The target is a small CPxCG-related zinc finger protein, possibly shown as one domain of the whole.

Target sequence: MTTANDSDETPRVPIVCPDCETTSRVPLSDVADAIERHNDQLHDGEAVAEVDPDIADRIADLAADELGLLENTE

Starting binder, a nanobody numbered sequentially along its chain: QVKLQESGGGLVQPGESLTLSCAVSVRGFSLYNVGWYRQAPGKQREMVASINFLGRIRYLDSVKGRFTVSRDNTKNTVKLQMNSLKPEDTAIYYCNALRLSSSGNEHYWGQGTQVTVSS

Co-folded model of the target and the binder:
Amino acid sequence: MTTANDSDETPRVPIVCPDCETTSRVPLSDVADAIERHNDQLHDGEAVAEVDPDIADRIADLAADELGLLENTE
Amino acid sequence: QVKLQESGGGLVQPGESLTLSCAVSVRGFSLYNVGWYRQAPGKQREMVASINFLGRIRYLDSVKGRFTVSRDNTKNTVKLQMNSLKPEDTAIYYCNALRLSSSGNEHYWGQGTQVTVSS
Repeated sequence: MTTANDSDETPRVPIVCPDCETTSRVPLSDVADAIERHNDQLHDGEAVAEVDPDIADRIADLAADELGLLENTE
Repeated sequence: QVKLQESGGGLVQPGESLTLSCAVSVRGFSLYNVGWYRQAPGKQREMVASINFLGRIRYLDSVKGRFTVSRDNTKNTVKLQMNSLKPEDTAIYYCNALRLSSSGNEHYWGQGTQVTVSS
């Protein structure tokens, strides 16, 4: 449970939609839901909105550690 | 409903190659972290390779340089190319998909495919 704090607010991740020409920033934990909702409501479920590709690599290492992708116990 | 189906396992000789494939039936596949785990008899399951939804790829140290993981978000597939196989790679290989959510993480597993490397 990592609802921590101030300085630890999960990094805000820019979601861009080239068709709508919009950018929104959401906590990492909300990214999947936000993208899915946008695409469902505005693009008939097609995968148009995405994490800003220009910065995706910079935050991916931080996300990987926080996501626990290396767990071997469950 | 998320369904994962692995294929491509088999019996091979040391030094040979196999390609594992995993078909993931789900909406929004590109938003899932995906990966391959393996479990040999008497051992704990271990992560072999993973790709998170932001594109970061990670490998178990003992397979780096020999295994390559990839995903195709238009076909909802995850693949593991295994080259230079060794007897210690013998295990059941499982595909895994994980979606992060503010209400909780949701892990999904396939049934596994056997890889056996014998001399």

Everything said here about contacts and outcomes comes from computer-predicted structures and a computed judgment of the binding interface, not from laboratory measurement.

Trial 1. The running best is the starting binder. Asn33→Val / Arg56→Tyr swaps a polar side chain in CDR1 for a small greasy one, and a positive charge in CDR2 for an aromatic ring. Does the pair help?

Result: the pair is computed to be unfavorable. Neither the starting binder nor the variant settles into a pose that can be trusted, so there are no reliable contacts to explain the drop. Losing the charge at 56 may matter on a target this rich in Asp and Glu, but the two substitutions are not separated. The starting binder stays the running best.

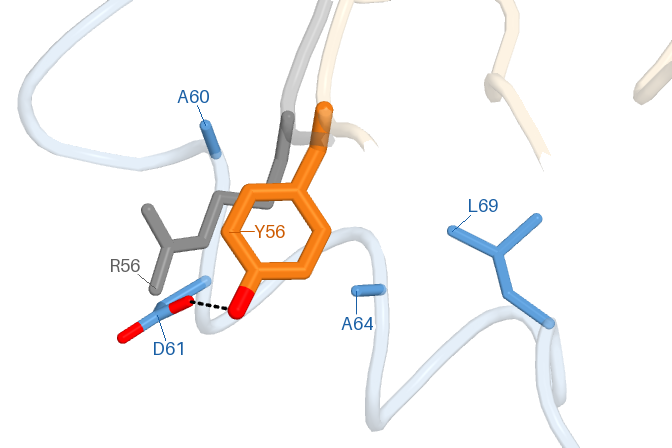
Close-up of Arg56→Tyr, with the old side chain in gray, the new one in orange, and the target's Ala60, Asp61, Ala64 and Leu69 in blue. Throughout, dashed lines are the polar contacts of just the one model drawn; the text follows the consensus of the predictions, so the two can differ.

Trial 2. Arg99→Asn / Leu100→Gly works on two neighbors in CDR3 of the starting binder. One loses its charge, the other its whole side chain. What happens?

Result: this is predicted to be damaging. Again the placement of the binder is too uncertain, before and after, to say which contacts change. The variant gives up both a positive charge and a greasy side chain, and either loss could plausibly contribute. The running best is unchanged.

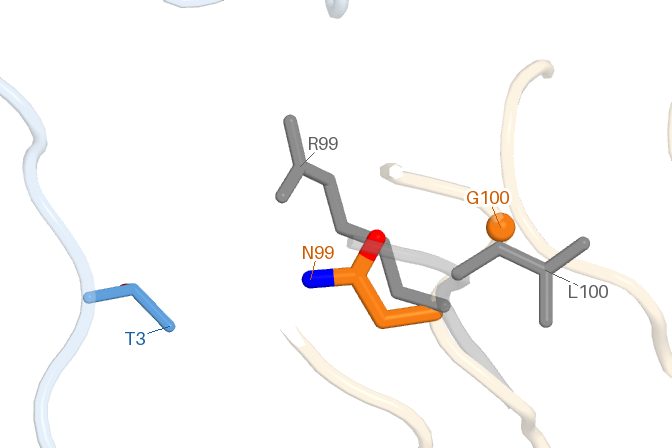
Close-up of Arg99→Asn / Leu100→Gly, with the old binder laid onto the new pose and the target's Thr3 drawn.

Trial 3. Arg27→Gln / Arg58→Lys / Ser102→Tyr touches all three CDRs of the starting binder. The first substitution removes a charge, the second keeps one, and the third adds a large aromatic ring. Better or worse?

Result: the trio is computed to be unfavorable. With no dependable pose on either side, the contacts cannot say why, and three simultaneous changes cannot be told apart. The starting binder is kept.

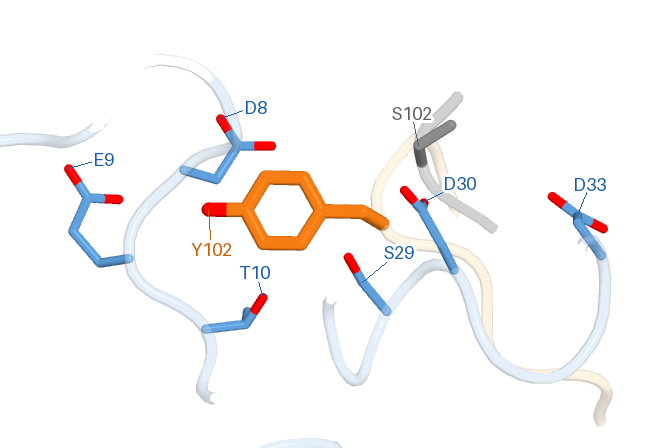
Close-up of Ser102→Tyr, with the target's Asp8, Glu9, Thr10, Ser29, Asp30 and Asp33 drawn.

Trial 4. Now a single substitution on the starting binder: Arg58→Phe, at the end of CDR2, trading a long charged side chain for a flat aromatic one. Is the charge needed here?

Result: the substitution is predicted to be tolerated, with the variant level with the running best. The pose remains unreliable, so no contact can be credited or blamed. What can be said is that replacing this arginine with a bulky nonpolar residue costs nothing noticeable in this setting. The starting binder remains the reference.

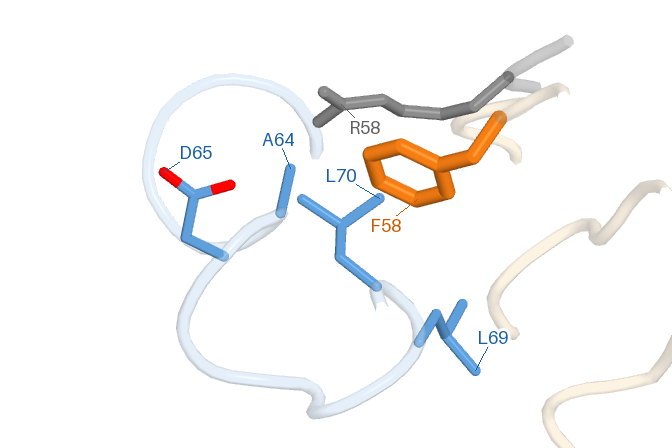
Close-up of Arg58→Phe, with the target's Ala64, Asp65, Leu69 and Leu70 drawn.

Trial 5. Arg58→Ile / Arg99→Lys puts a branched greasy residue in CDR2 of the starting binder and a different positive side chain in CDR3. Does keeping the charge at 99 suffice?

Result: the combination is computed to be unfavorable. Lysine keeps the positive charge of arginine but not its shape, and that may not be enough at 99; the isoleucine could equally be responsible. No trustworthy pose is available to decide between them. Nothing is carried forward.

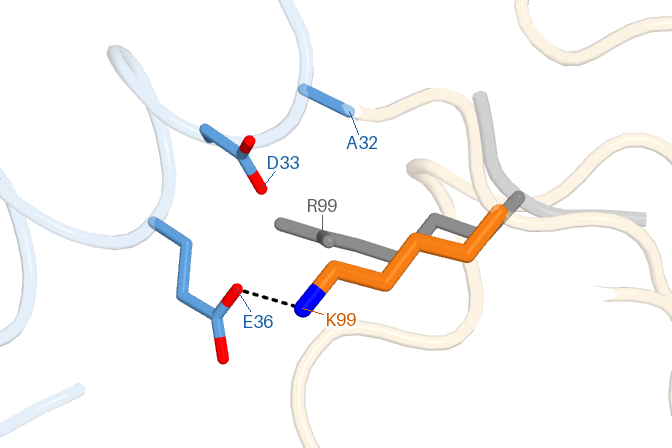
Close-up of Arg99→Lys, with the target's Ala32, Asp33 and Glu36 drawn.

Trial 6. Tyr32→Phe / Asn52→Asp / Leu100→Pro removes a hydroxyl in CDR1, introduces a negative charge in CDR2, and places a rigid proline in CDR3 of the starting binder. How does it fare?

Result: this trio is predicted to be damaging. Contacts are still undefined, so the reason stays open. A new negative charge facing an acidic target is one plausible cost, though it cannot be isolated from the other two changes. The starting binder stands.

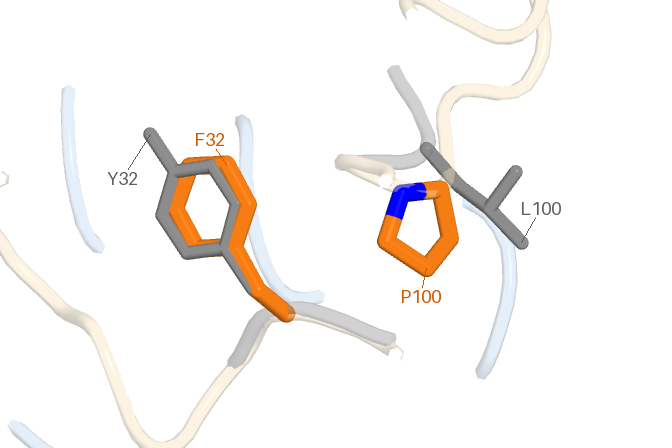
Close-up of Leu100→Pro / Tyr32→Phe, with the old binder laid onto the new pose; no target residue is close enough to be drawn.

Trial 7. Arg27→Tyr / Arg99→His / Leu100→Ile replaces two arginines, in CDR1 and CDR3 of the starting binder, with aromatic residues, and reshapes a greasy side chain. Can rings stand in for charge?

Result: the trio is computed to be unfavorable. Tyrosine is uncharged and histidine is at most partly charged near neutral pH, so weaker attraction to acidic residues is a reasonable guess, but no more than that without a confident pose. The running best does not change.

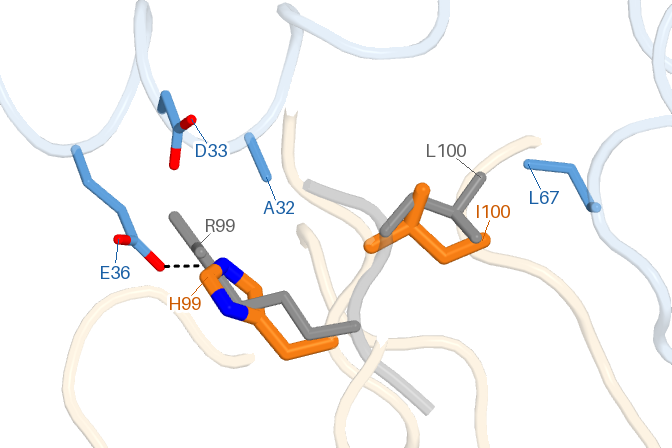
Close-up of Leu100→Ile / Arg99→His, with the target's Ala32, Asp33, Glu36 and Leu67 drawn.

Trial 8. Gly28→Ser / Leu98→Asn adds a small hydroxyl side chain in CDR1 of the starting binder and turns a greasy CDR3 residue polar. Is more polarity welcome?

Result: the pair is predicted to be advantageous and becomes the running best. Contacts can now be read. Ser28 hydrogen-bonds to the target's Glu36 and rests against it, while Asn98 only grazes the target's Leu67, Gly68 and Leu69. A polar serine beside a charged glutamate is a sensible match, but the pair was tested together, so the gain cannot be assigned to either.

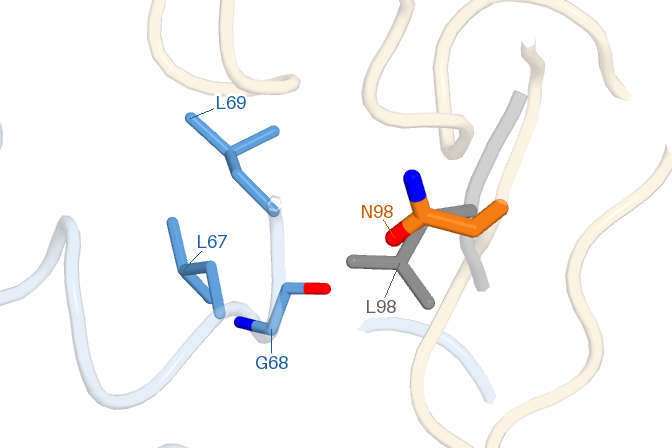
Close-up of Leu98→Asn, with the target's Leu67, Gly68 and Leu69 drawn.

Trial 9. Starting from the running best with Ser28 and Asn98, Arg99→Ala / Ser101→Thr cuts one CDR3 side chain down to a methyl group and slightly enlarges another. How much does this loop depend on them?

Result: the pair is predicted to be severely damaging. In the running best, Arg99 forms salt bridges with the target's Asp33 and Glu36 and lies against Ala32, while Ser101 just brushes Asp33. In the variant, a dependable pose is lost altogether. Alanine cannot replace a charge that meets two acids, which probably explains much of the fall, although Thr101 changed too. The running best is retained.

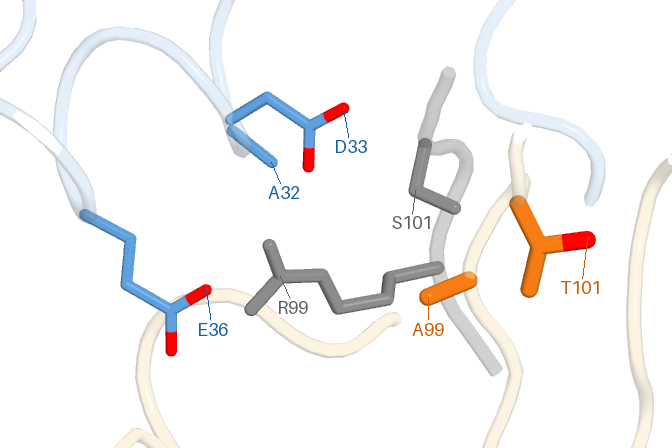
Close-up of Arg99→Ala / Ser101→Thr, with the variant laid onto the earlier design's pose and the target's Ala32, Asp33 and Glu36 drawn.

Trial 10. Ser30→Arg / Asn52→Leu / Arg58→Ile adds a charge in CDR1 of the running best and makes two CDR2 positions greasy. Does the exchange pay?

Result: the trio is computed to be favorable and is carried forward. Ser30 had no lasting contact; Arg30 lies against the target's Ala47. Asn52 sat on Leu67 and Leu69, whereas Leu52 covers Ala63 and Ala64. Arg58 gives up a salt bridge with Asp65, and Ile58 rests on Leu69 instead. There are costs: Asn33 and Met47 lose their packing on Leu69 and Leu70, and Tyr37 loses a hydrogen bond to the backbone of Leu69. Greasy side chains suit this alanine- and leucine-rich face, a likely reason for the gain, but no single substitution earns the credit.

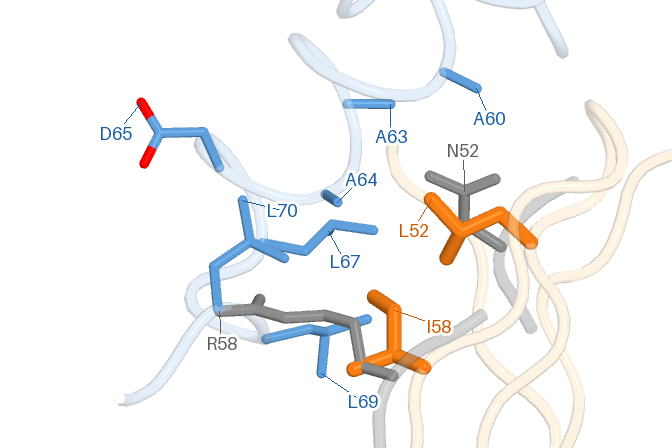
Close-up of Asn52→Leu / Arg58→Ile, with the target's Ala60, Ala63, Ala64, Asp65, Leu67, Leu69 and Leu70 drawn.

Trial 11. Arg56→Lys / Leu100→Met makes two conservative swaps on the running best: one positive side chain for another in CDR2, one greasy side chain for a longer, more flexible one in CDR3. Can such small changes register?

Result: they are predicted to be advantageous, and both are kept. Lys56 preserves the salt bridge that Arg56 made with the target's Asp61 and adds packing on Ala60, Asp61 and Ala64. Leu100 touched Ser29 and Leu67; Met100 reaches Leu28 and Glu66 as well. The broader contact plausibly accounts for the improvement, with the share of each substitution unknown.

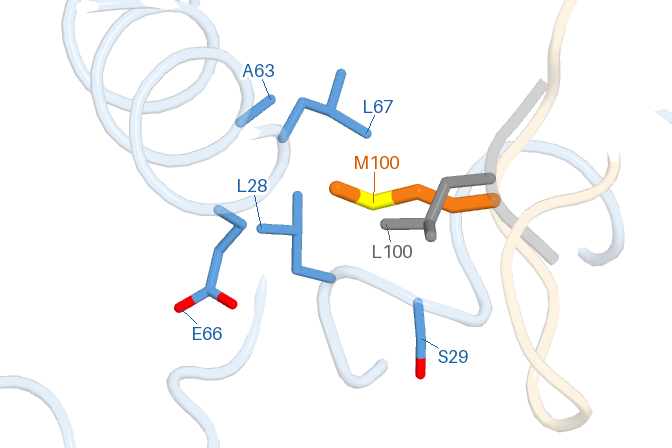
Close-up of Leu100→Met, with the target's Leu28, Ser29, Ala63, Glu66 and Leu67 drawn.

Trial 12. Lys56→Arg / Ile58→Arg, made on the running best, restores the starting residues at both CDR2 positions. Will two arginines serve as well here?

Result: the pair is predicted to be severely damaging. Arg56 keeps its salt bridge with the target's Asp61 and its packing on Ala60, but no longer packs on Asp61 or Ala64. Arg58 loses Leu69 and merely skims Ala64. The whole pose shifts, and Leu52 comes away from Ala63. Setting a charged side chain where a greasy one met a leucine is a likely cost, though the two substitutions are not separated. Lys56 and Ile58 stay.

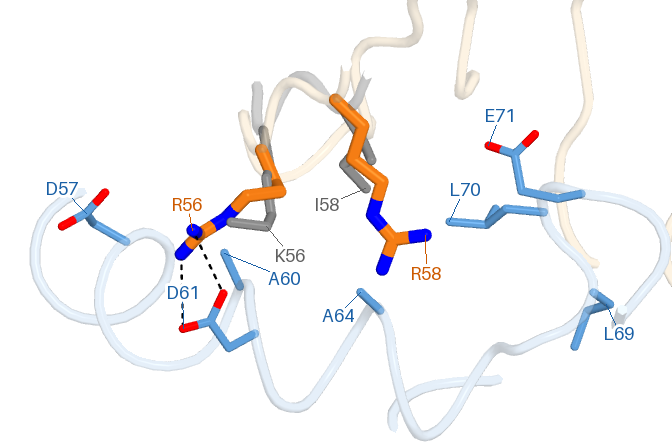
Close-up of Lys56→Arg / Ile58→Arg, with the target's Asp57, Ala60, Asp61, Ala64, Leu69, Leu70 and Glu71 drawn.

Trial 13. Arg30→Ser / Met100→Leu also returns two positions of the running best to their starting residues, one in CDR1 and one in CDR3. Are the newer residues still worth having?

Result: the reversal is computed to be unfavorable. Ser30 has no lasting contact, so the packing of Arg30 on the target's Ala47 disappears. Leu100 holds on to Leu67 but drops Leu28, Ser29 and Glu66. Both side chains are smaller than the ones they replace, and reduced contact fits the loss. Arg30 and Met100 remain.

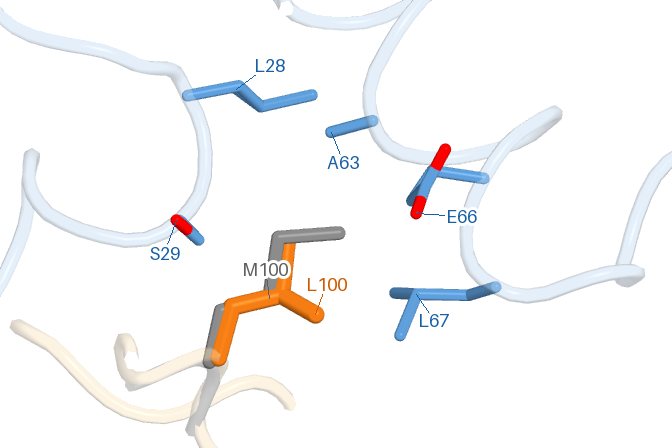
Close-up of Met100→Leu, with the target's Leu28, Ser29, Ala63, Glu66 and Leu67 drawn.

Trial 14. Asn98→Leu is a lone substitution in CDR3 of the running best, putting back the greasy residue that the starting binder had. Polar or nonpolar: which does this spot prefer?

Result: leucine is predicted to be advantageous, and it is carried forward. Asn98 only skimmed the target's Leu67; Leu98 packs firmly against it. Nearby, the backbone of Ser102 gains a hydrogen bond with the backbone of Ser29, while Met100 loses its contact with Ser29. Nonpolar against nonpolar is the simplest explanation. It also suggests that Asn98 was not what made the pair in trial 8 succeed, though the surroundings have changed since.

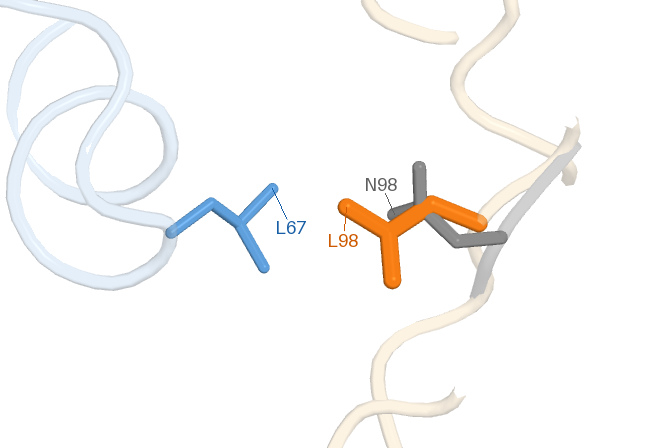
Close-up of Asn98→Leu, with the target's Leu67 drawn.

Trial 15. Ser103→Tyr adds a large aromatic side chain farther along CDR3 of the running best. Does extra bulk find something to hold?

Result: the substitution is predicted to be tolerated, with no real change in either direction. Neither Ser103 nor Tyr103 keeps a steady contact with the target, so a neutral outcome is unsurprising. Ser103 stays.

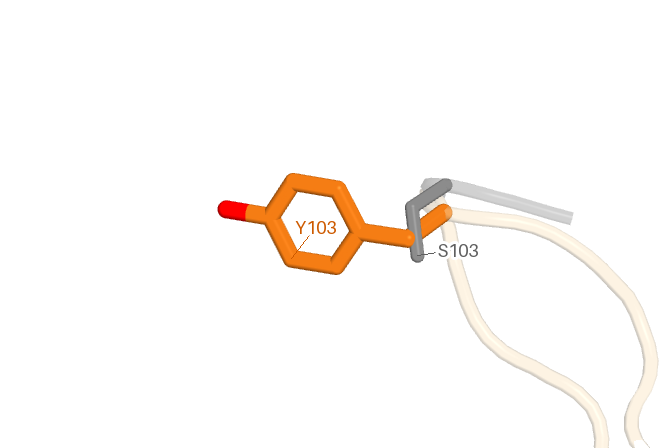
Close-up of Ser103→Tyr; no target residue is close enough to be drawn.

Trial 16. Phe53→Tyr / Leu98→Asn adds a hydroxyl to an aromatic ring in CDR2 of the running best and makes position 98 polar again. What does the added polarity do?

Result: the pair is computed to be unfavorable. Phe53 packs on the target's Val31, but Tyr53 only skims Val31, Ala32 and Val51. Asn98 slips back to a faint touch on Leu67. Elsewhere, Leu52 loses Ala60, Asn105 loses Leu67, and the backbone hydrogen bond between Ser102 and Ser29 goes; Met100 regaining Ser29 does not make up for this. Polar groups facing greasy residues probably weaken the fit. Phe53 and Leu98 are retained.

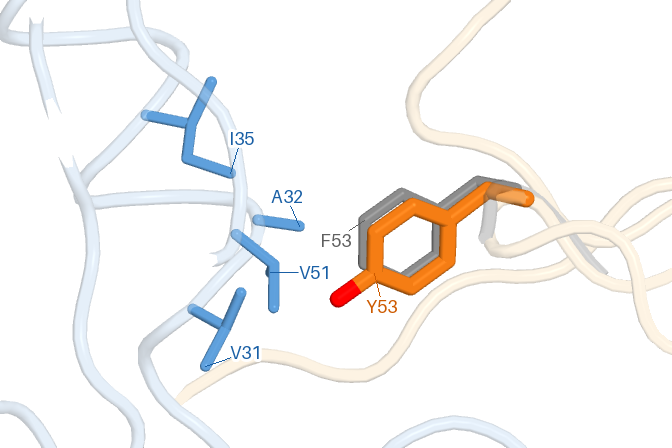
Close-up of Phe53→Tyr, with the target's Val31, Ala32, Ile35 and Val51 drawn.

Trial 17. Arg99→Gln, alone on the running best, leaves a fairly long polar side chain in CDR3 but takes away its charge. Is length with polarity enough?

Result: the substitution is predicted to be severely damaging. Arg99 bridges the target's Asp33 and Glu36 and packs on Ala32; Gln99 keeps no steady contact at all. Glutamine is neutral and cannot form a salt bridge, which is the likely reason. Because nothing else was changed, this loss belongs to position 99 itself. Arg99 stays.

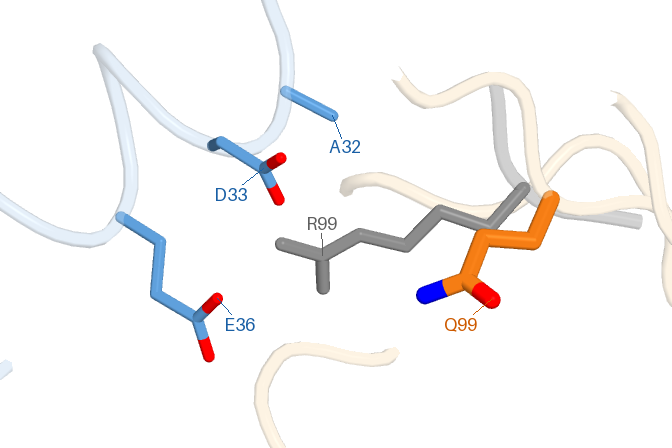
Close-up of Arg99→Gln, with the target's Ala32, Asp33 and Glu36 drawn.

Trial 18. Arg30→Gly / Leu31→Val trims two adjacent CDR1 side chains of the running best, one completely and one only a little. Can this loop afford it?

Result: the pair is computed to be unfavorable. Gly30 has no side chain to lay against the target's Ala47, so that contact vanishes. Val31 still packs on Ala32 and Ile35 but no longer on Glu36. Smaller side chains covering less of the target are a fair explanation, without showing which one matters more. The running best holds.

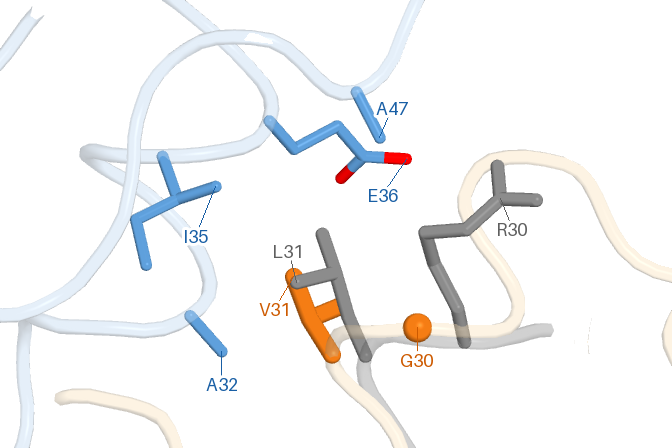
Close-up of Leu31→Val / Arg30→Gly, with the target's Ala32, Ile35, Glu36 and Ala47 drawn.

Trial 19. Leu54→Phe, a single substitution in CDR2 of the running best, replaces one greasy side chain with a larger aromatic one. Is bigger better?

Result: phenylalanine is computed to be unfavorable here. Leu54 packs on the target's Val51, Ile59 and Ala60; Phe54 keeps the first two, swaps Ala60 for Ala56 and Ala63, and so has no shortage of contacts itself. Its neighbors pay: Leu52 leaves Ala60 and Ala64, and Lys56 stops packing on Asp61. New contacts by Asn33, Phe53 and Asn105 do not compensate. The extra bulk probably disturbs a well-fitted loop. Leu54 is kept.

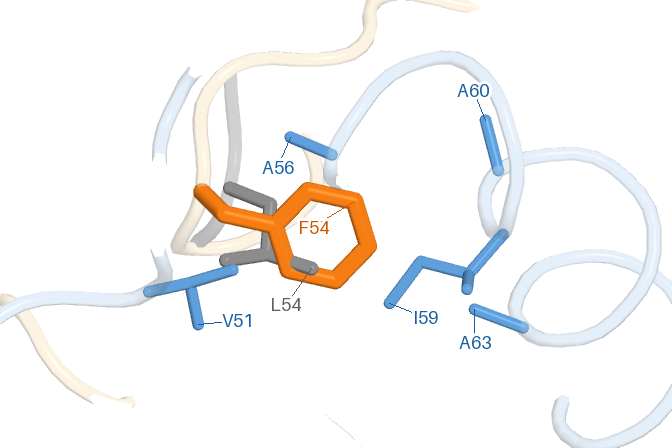
Close-up of Leu54→Phe, with the target's Val51, Ala56, Ile59, Ala60 and Ala63 drawn.

The overall best is therefore the design from trial 14, computed to be far better than the starting binder, with a predicted interface of only moderate confidence. It differs from the start by Gly28→Ser, Ser30→Arg, Asn52→Leu, Arg56→Lys, Arg58→Ile and Leu100→Met.

Final binder: QVKLQESGGGLVQPGESLTLSCAVSVRSFRLYNVGWYRQAPGKQREMVASILFLGKIIYLDSVKGRFTVSRDNTKNTVKLQMNSLKPEDTAIYYCNALRMSSSGNEHYWGQGTQVTVSS

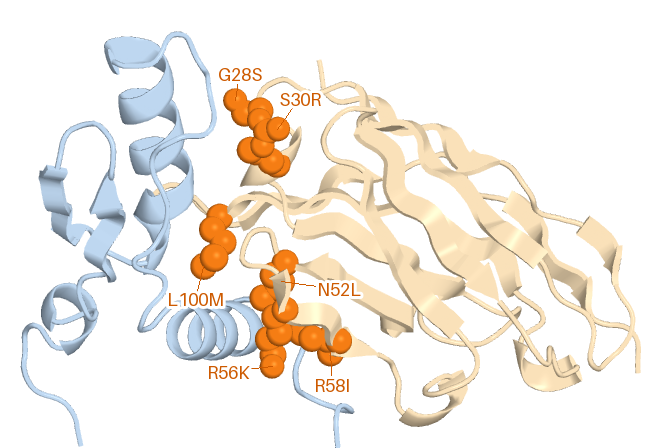
The whole final complex, with the target in pale blue, the binder in pale orange, and the side chains that differ from the start as orange spheres.

What does this target want from a binder? The predictions favor positive charge where the target is acidic and compact greasy side chains where it offers alanine, valine and leucine.

Position 99 has the clearest demand: arginine, facing the target's Asp33 and Glu36. Glutamine alone is severely damaging, and every other replacement tried, lysine included, sat in a losing combination. Position 56 favors lysine, beside Asp61; the evidence comes only from paired changes. Arg27 forms salt bridges with Glu36 and Asp40 in the final model, and both combinations that removed it fared worse, though neither isolates it. Ser28 suits Glu36, again without a separate test.

For greasy contact, position 98 favors leucine against Leu67, supported by a single substitution. Position 54 favors leucine over phenylalanine, also tested alone. Leu52, on Ala60, Ala63 and Ala64, and Met100, on Leu28, Ala63, Glu66 and Leu67, look favorable, but only from combined changes. So do Leu31, Phe53 and Arg30, the last resting on Ala47. Position 58 depends more on context: phenylalanine was neutral in the starting binder, and isoleucine appeared in both a losing and a winning combination, yet in the final model Ile58 meets Leu69 and Leu70.

The predictions advise against removing the charge at 99, placing a polar residue at 98, or enlarging position 54. They also counsel caution about returning arginine to both 56 and 58, or trimming 30 together with a neighbor or with Met100. Position 103 offers little to work with, since even a tyrosine there finds no steady hold.